The target is an archaeal SCP2 domain-containing protein, possibly a single domain of it. Its binding site is a stretch of helices and loops where acidic side chains surround a hydrophobic patch.

Target sequence: MVDQDLLTTIKTKLNEGGSDTLDDSLKILELYKQISSEVKGLHEEFEDMAMLDMEFLGQIIISDENNKKLWVKFKEGSVDYGDDEVENPTLIFKTSSSTFTGILFGQIEISSAHEAGDVSFDGKGEELMDFQAITSIINDFIQNL

Starting minibinder, 79 residues: MKKLSPEEKVKQISQAVRNYENVMSFLDRNFEKAVERVEREPGSEKALEDLVMKSDIIANMAGRKTRQFVERIKEILAA

Backbone model:
């Protein structure tokens, strides 16, 4: 079951100007996980992403939290995340807590942040854009619930 | 809802356009992967079935994202 207080909180922030705190990044990732796991095969957006083989495994390093390591995985329409180092990430990127949160909430466009030096990454730029495209699709779904 | 200055409206429209472009580019890349599979595997019934299925899914998703983009622009202009 999706936590309704969490859904309301995140939906409001997506509609009203986003967020810049790491805690809110973790909350929106938790919402992604709950929605994707609770509604398997029932919501067209997630079914479509699974059928297109949209996939991502990112290692994120939060520079202003003592290089805290997070991971985010998207596969077969499901989102998972954690606070560990992962093996064989498709992308590794390093950023601040406020920039990471702004990217997740759609307040910060990734290519602009990279040009400004607010994101550094190991991998091709296409993979970084794929992360933003996937989160944008899910955020639009959340906003329309 | 706050009133937006013309400069704030331009900024938000620019962000919406870049987001829309990123999603459409991503869908186009996924379509191209299915086409490339058919080219690599000529005569494969499974590759053809994959292309047909993904074409339909991509078309439907693109339509949804385009409508959402238009509504977002209307919302910004009315703010």
């Amino acid at each position: 079951m999706v936590d309704q207080d969490l859904l309301t909180t995140i939906k409001t922030k997506l509609n009203e100007g986003g967020s810049d705190t790491l805690d809110d990044s973790l909350k929106i990732l938790e919402l992604y996980k709950q929605i994707s796991s609770e509604v398997k095969g029932l919501h067209e957006e997630f079914e479509d992403m699974a059928m297109l083989d949209m996939e991502f495994l990112g290692q994120i390093i939060i520079s202003d939290e003592n290089n805290k390591k997070l991971w985010v995985k998207f596969k077969e329409g499901s989102v998972d995340y954690g606070d560990d180092e992962v093996e064989n990430p498709t992308l590794i990127f390093k950023t601040s807590s406020s920039t990471f949160t702004g990217i997740l909430f759609g307040q910060i466009e990734i290519s602009s942040a990279h040009e400004a030096g607010d994101v550094s990454f190991d991998g091709k730029g296409e993979e970084l854009m794929d992360f933003q495209a996937i989160t944008s699709i899910i955020n639009d779904f959340i906003q329309n619930l | 809802m706050k009133k937006l200055s013309p400069e704030e409206k331009v900024k938000q429209i620019s962000q919406a356009v870049r987001n829309y472009e990123n999603v459409m580019s991503f869908l186009d890349r996924n379509f191209e992967k299915a086409v490339e599979r058919v080219e690599r595997e000529p005569g494969s019934e499974k590759a053809l079935e994959d292309l047909v299925m993904k074409s339909d899914i991509i078309a439907n998703m693109a339509g949804r994202k385009t409508r959402q983009f238009v509504e977002r622009i209307k919302e910004i202009l009315a703010a």

Every structure and binding outcome described here is computed rather than measured.

The binder meets the site with two helices. The first sets Phe26 against the target's Met54 and Ala133, while the second sets Ile57 against the target's Met51 and Leu52. Each mutant carries replacements in the binder and is compared with the reference, the best design so far, which is initially the starting sequence.

## Mutant 1: positions 22 and 26

How would you characterise the effect of Asn22 to Asp with Phe26 to Ile? Strongly unfavourable: predicted binding is far worse, and no reliable pose emerges.

On helix 1 of the reference, Asn22 hydrogen-bonds to the target's Glu109, and Phe26 rests on its Met54, Asp130, Ala133 and Ile134. Aspartate may repel Glu109, and isoleucine covers less surface than a ring, but the two effects cannot be separated.

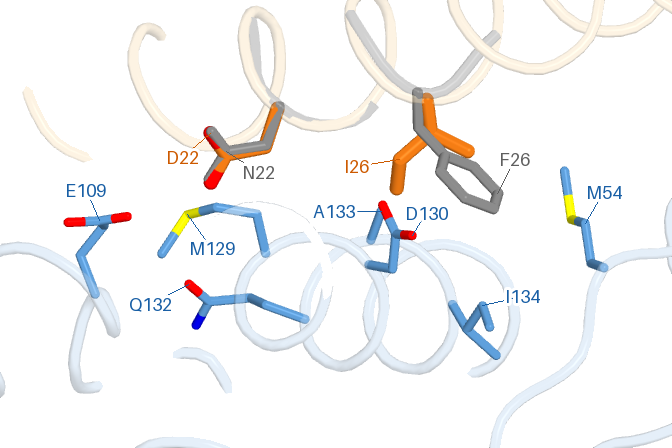
Asn22 to Asp and Phe26 to Ile, overlaid on the reference pose near Met54, Glu109 and Ala133, with old side chains gray, new ones orange and target residues blue. In every panel, a dashed line is a polar contact in that particular model; some don't hold up in repeat predictions, and the text doesn't count them.

## Mutant 2: positions 26 and 29

Would you keep or drop Phe26 to Ile with Arg29 to Ile? Drop it; modelled binding suffers badly.

The pose shifts, leaving Ile26 against the target's Met49, Ala133 and Ile137. Arg29's salt bridge to target Asp130 disappears, and Ile29 finds no lasting partner. Losing the ring, the charge or both could be responsible.

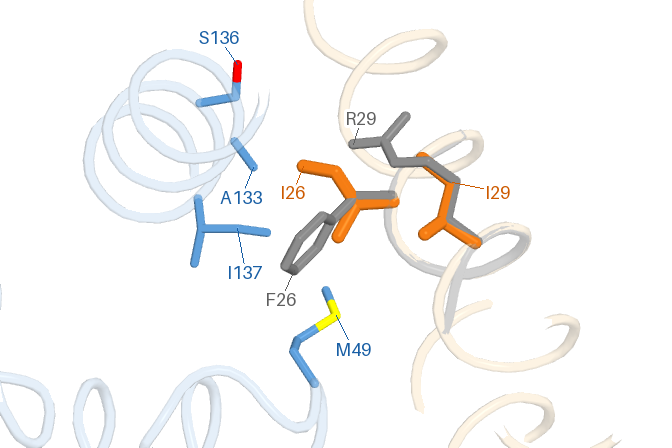
Phe26 to Ile and Arg29 to Ile near target Met49, Ala133 and Ile137, with the old binder overlaid on the new pose.

## Mutant 3: position 61

True or false: Met61 to Arg favours binding relative to the reference? False; predicted binding is far worse.

Met61, on helix 2, lies against the target's Asp48. Arginine looks like a natural partner for that acid, yet this mutant has no dependable pose, so contacts offer no explanation.

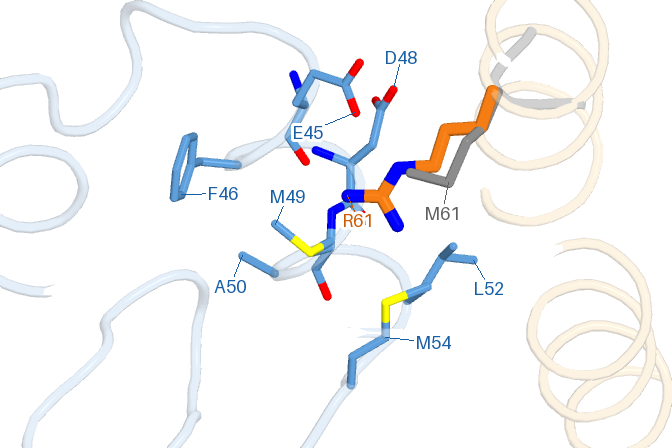
Met61 to Arg, overlaid on the reference pose near target Glu45, Asp48 and Met49.

## Mutant 4: position 24

Is Met24 to Leu a help, a hindrance or neither? A major hindrance, by prediction, with no trustworthy pose.

Met24, on helix 1, has no persistent contact with the target. Any effect is presumably indirect, perhaps through the binder's own packing.

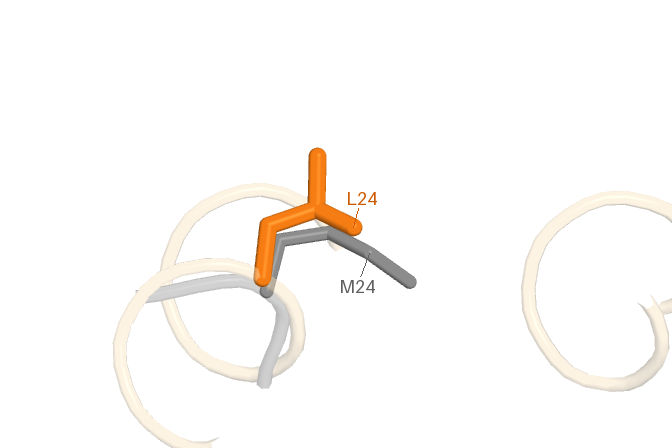
Met24 to Leu, overlaid on the reference pose, with no target residue close enough to draw.

## Mutant 5: positions 27 and 57

What is the outcome of Leu27 to Arg with Ile57 to Leu? A reduction in predicted binding.

Leu27 only grazes the target's Leu52 and Met54, and Arg27 makes no stable contact. Leu57 keeps isoleucine's partners, target Asp48, Met51 and Leu52. Helix 1 gains hydrogen bonds to the target's backbone but loses the one from Asn22 to target Glu109. Neither replacement can be singled out.

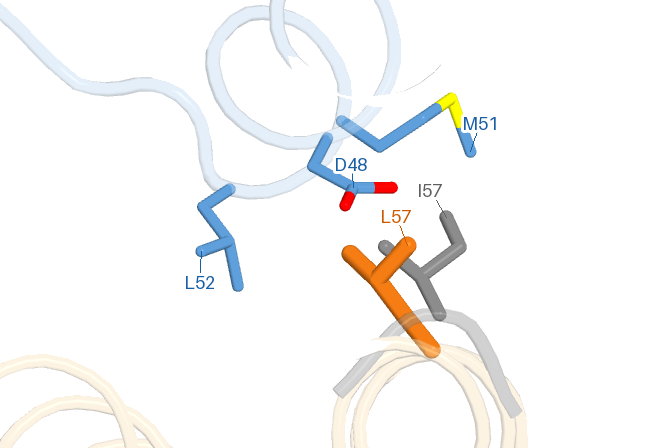
Ile57 to Leu beside target Asp48, Met51 and Leu52.

## Mutant 6: position 65

How would you characterise Lys65 to Tyr? Neutral: computed binding is about the same, so the reference stays.

Lys65, on helix 2, forms salt bridges with the target's Glu45 and Asp140. Tyr65, in a different pose, lies against target Met49 and Met54 and hydrogen-bonds to Asp130. These contacts may compensate for the lost bridges.

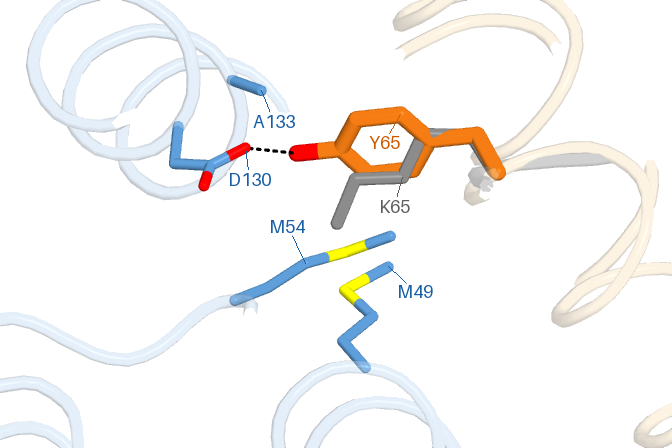
Lys65 to Tyr near target Met49, Met54 and Asp130, with the old binder overlaid on the new pose.

## Mutant 7: position 57

Would you keep or drop Ile57 to Leu on its own? Drop it; predicted binding falls sharply.

Ile57's fit against target Asp48, Met51 and Leu52 gives way to an uncertain pose. Its branching pattern may matter, although leucine keeps those contacts in mutant 5. Why that pair fares less badly is unclear.

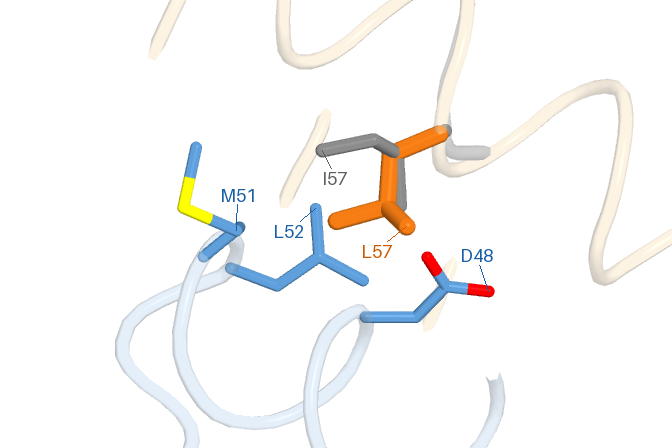
Ile57 to Leu, overlaid on the reference pose beside target Asp48, Met51 and Leu52.

## Mutant 8: position 61

True or false: Met61 to Tyr favours binding? False; modelled binding is far worse.

No convincing pose remains. A rigid ring may fit poorly where methionine meets target Asp48, but flexible arginine also fares badly in this reference, so rigidity cannot be the whole explanation.

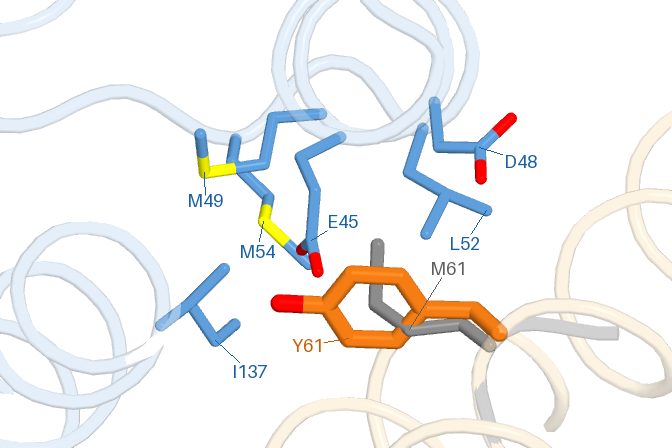
Met61 to Tyr, overlaid on the reference pose near target Asp48, Met49 and Leu52.

## Mutant 9: position 54

What is your verdict on Lys54 to Leu? A hindrance to predicted binding.

On helix 2, Lys54 both leans on the target's Leu52 and pairs with its Asp53. Leucine preserves the packing but cannot form the salt bridge, which probably accounts for the decline.

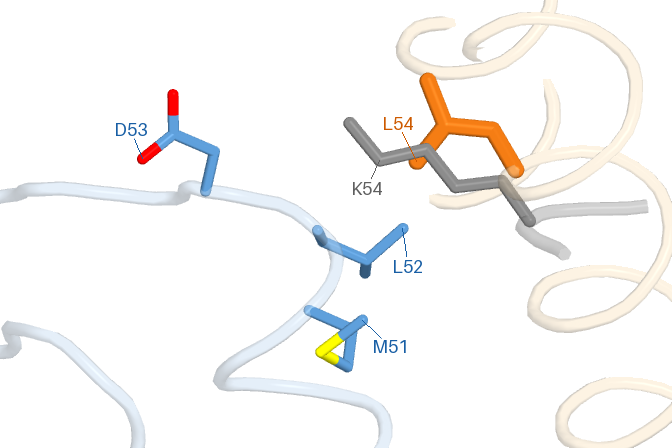
Lys54 to Leu beside target Met51, Leu52 and Asp53.

## Mutant 10: positions 30 and 63

What is the outcome of Asn30 to Arg with Gly63 to Ala? A large predicted improvement, and this mutant becomes the reference.

Asn30, on helix 1, scarcely reaches the target's Leu52. Arg30 lies along that residue, hydrogen-bonds to its backbone and forms a salt bridge with target Asp130. Binder Asn19 also gains contacts with target Ser136 and Asp140. Position 63 has no regular target contact either way, though alanine may steady helix 2. Since the replacements arrive together, neither earns sole credit.

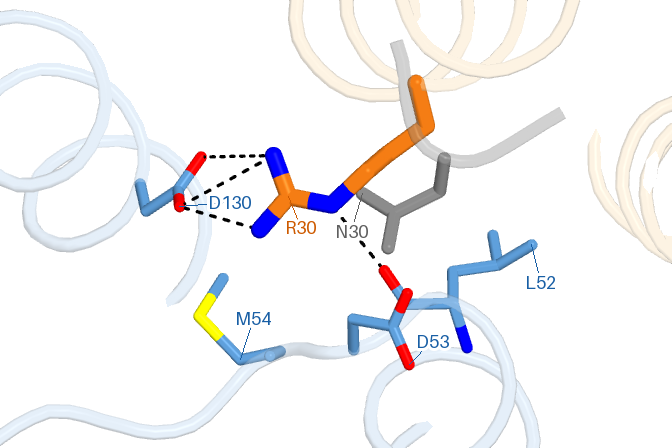
Asn30 to Arg among target Leu52, Asp53, Met54 and Asp130.

## Mutant 11: position 54

How would you characterise Lys54 to Arg? Neutral: expected binding hardly moves, and lysine stays.

Arginine retains the contacts with target Leu52 and Asp53 and adds a hydrogen bond to the backbone of target Met51. Taken with the leucine result, this suggests that positive charge matters more than which residue supplies it.

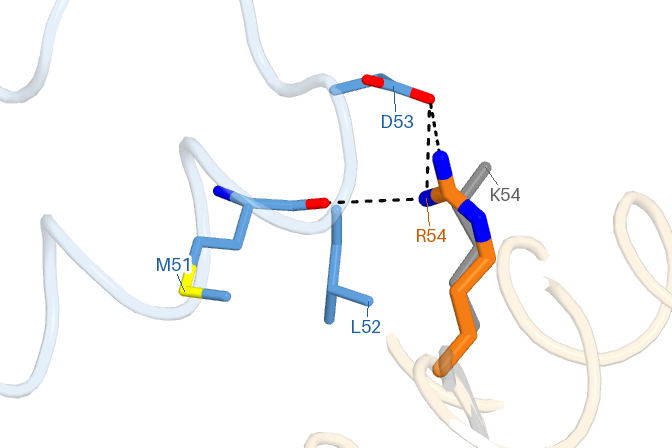
Lys54 to Arg beside target Met51, Leu52 and Asp53.

## Mutant 12: position 57

Would you keep or drop Ile57 to Ala? Drop it; predicted binding suffers.

Alanine still touches the target's Met51 and Leu52 but no longer reaches Asp48. Since leucine also does poorly, the position seems to need isoleucine's shape as well as its bulk.

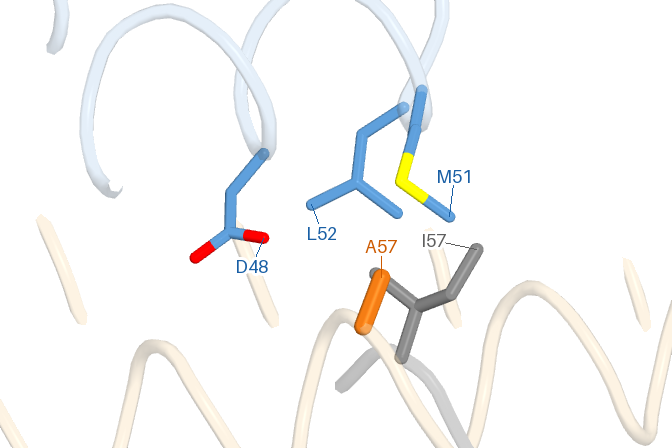
Ile57 to Ala beside target Asp48, Met51 and Leu52.

## Mutant 13: positions 30 and 64

True or false: Arg30 to Glu with Arg64 to Asp favours binding? False; predicted binding is far worse, with no credible pose.

In the reference, Arg30 pairs with target Asp130, and Arg64, on helix 2, pairs with target Glu45 and Asp48. Reversing both charges probably turns attraction into repulsion, though each replacement's share is unknown.

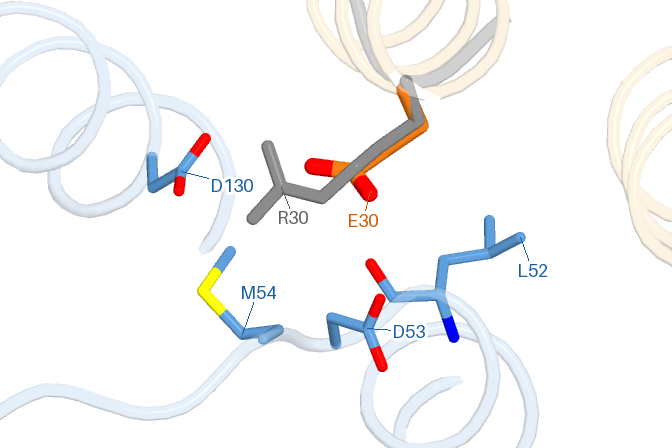
Arg30 to Glu, overlaid on the reference pose near target Leu52, Asp53 and Asp130.

## Mutant 14: positions 19 and 26

Does Asn19 to Glu with Phe26 to Asp help, hinder or do neither? It greatly hinders modelled binding.

Glu19 still touches target Ser136 but loses asparagine's hydrogen bonds to Ser136 and Asp140. Asp26 gives up the ring's packing against target Met49, Leu52 and Met54 and brings a negative charge close to Asp130. Both changes plausibly contribute.

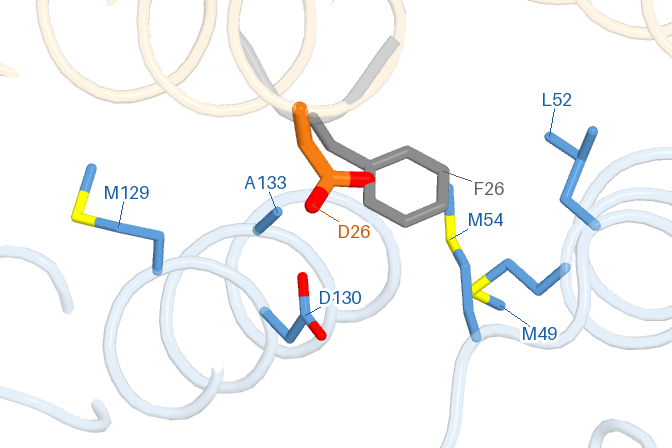
Phe26 to Asp among target Met49, Leu52, Met54 and Asp130.

## Mutant 15: position 72

What is the outcome of Arg72 to Tyr? A large reduction in predicted binding.

Both side chains merely brush the target's Asn15 and Gln143 from helix 2. Elsewhere, binder Lys33 loses its packing against target Glu126. These small changes do not explain so large a drop.

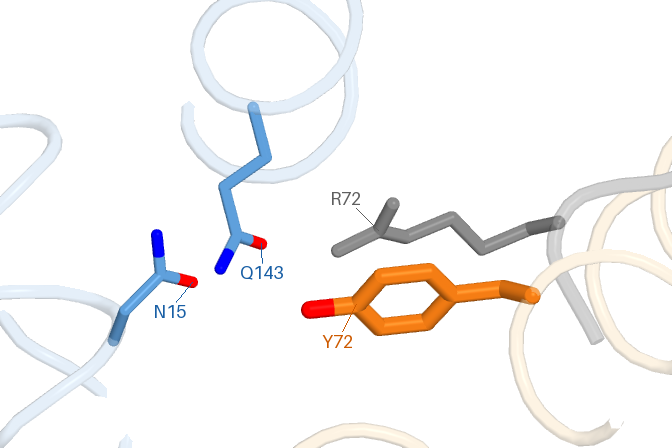
Arg72 to Tyr near target Asn15 and Gln143.

## Mutant 16: position 61

How would you characterise Met61 to Arg in the current reference? Favourable: predicted binding improves, and this mutant becomes the reference.

Met61 here touches the target's Met49. Arg61 keeps that contact, extends along target Glu45 and Asp48, and forms a salt bridge with Asp48, while binder Arg64 loses its bridges to both acids. The same replacement fares far worse in mutant 3, so Arg30, Ala63 or both may establish a pose that accommodates it.

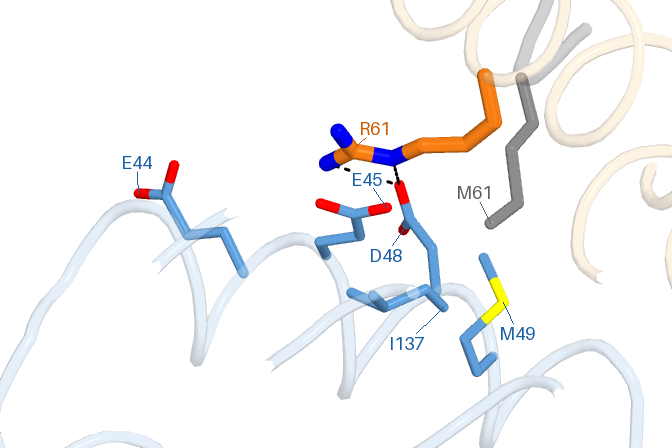
Met61 to Arg among target Glu45, Asp48 and Met49.

## What the target wants

The best design carries Asn30 to Arg, Gly63 to Ala and Met61 to Arg. It is predicted to bind far better than the start, and its modelled interface is confident.

Final sequence: MKKLSPEEKVKQISQAVRNYENVMSFLDRRFEKAVERVEREPGSEKALEDLVMKSDIIANRAARKTRQFVERIKEILAA

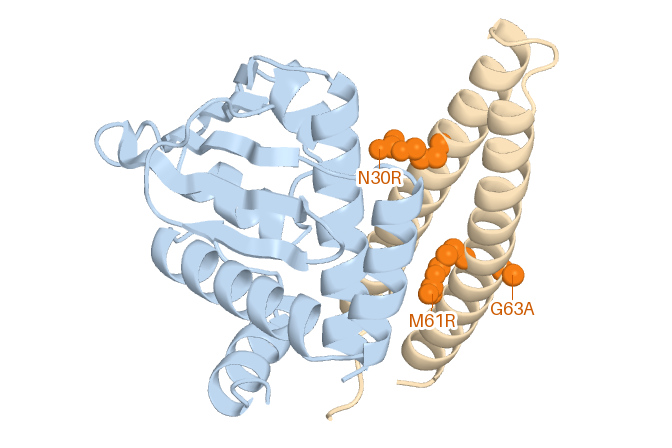
The final complex, with the target pale blue, the binder pale orange and the side chains that differ from the start as orange spheres.

The predictions favour a hydrophobic centre, with binder Phe26 against the target's Met49, Leu52, Met54 and Ala133, and binder Ile57 against its Met51 and Leu52. Phe26 is only replaced alongside other residues, so its importance is inferred.

Around that centre, they favour long, positive side chains: Arg29 and Arg30 toward target Asp130, lysine or arginine at 54 toward target Asp53, and Arg61 toward target Asp48, provided Arg30 and Ala63 are present. The neutral amides of binder Asn19 and Asn22 supply hydrogen bonds to the target's Ser136, Asp140 and Glu109.

The predictions argue against adding acids opposite this acidic surface, shrinking or reshaping the central hydrophobic residues, and removing the charge at 54. They also caution against assuming that binder residues with little target contact, such as Met24 and Arg72, are free to change.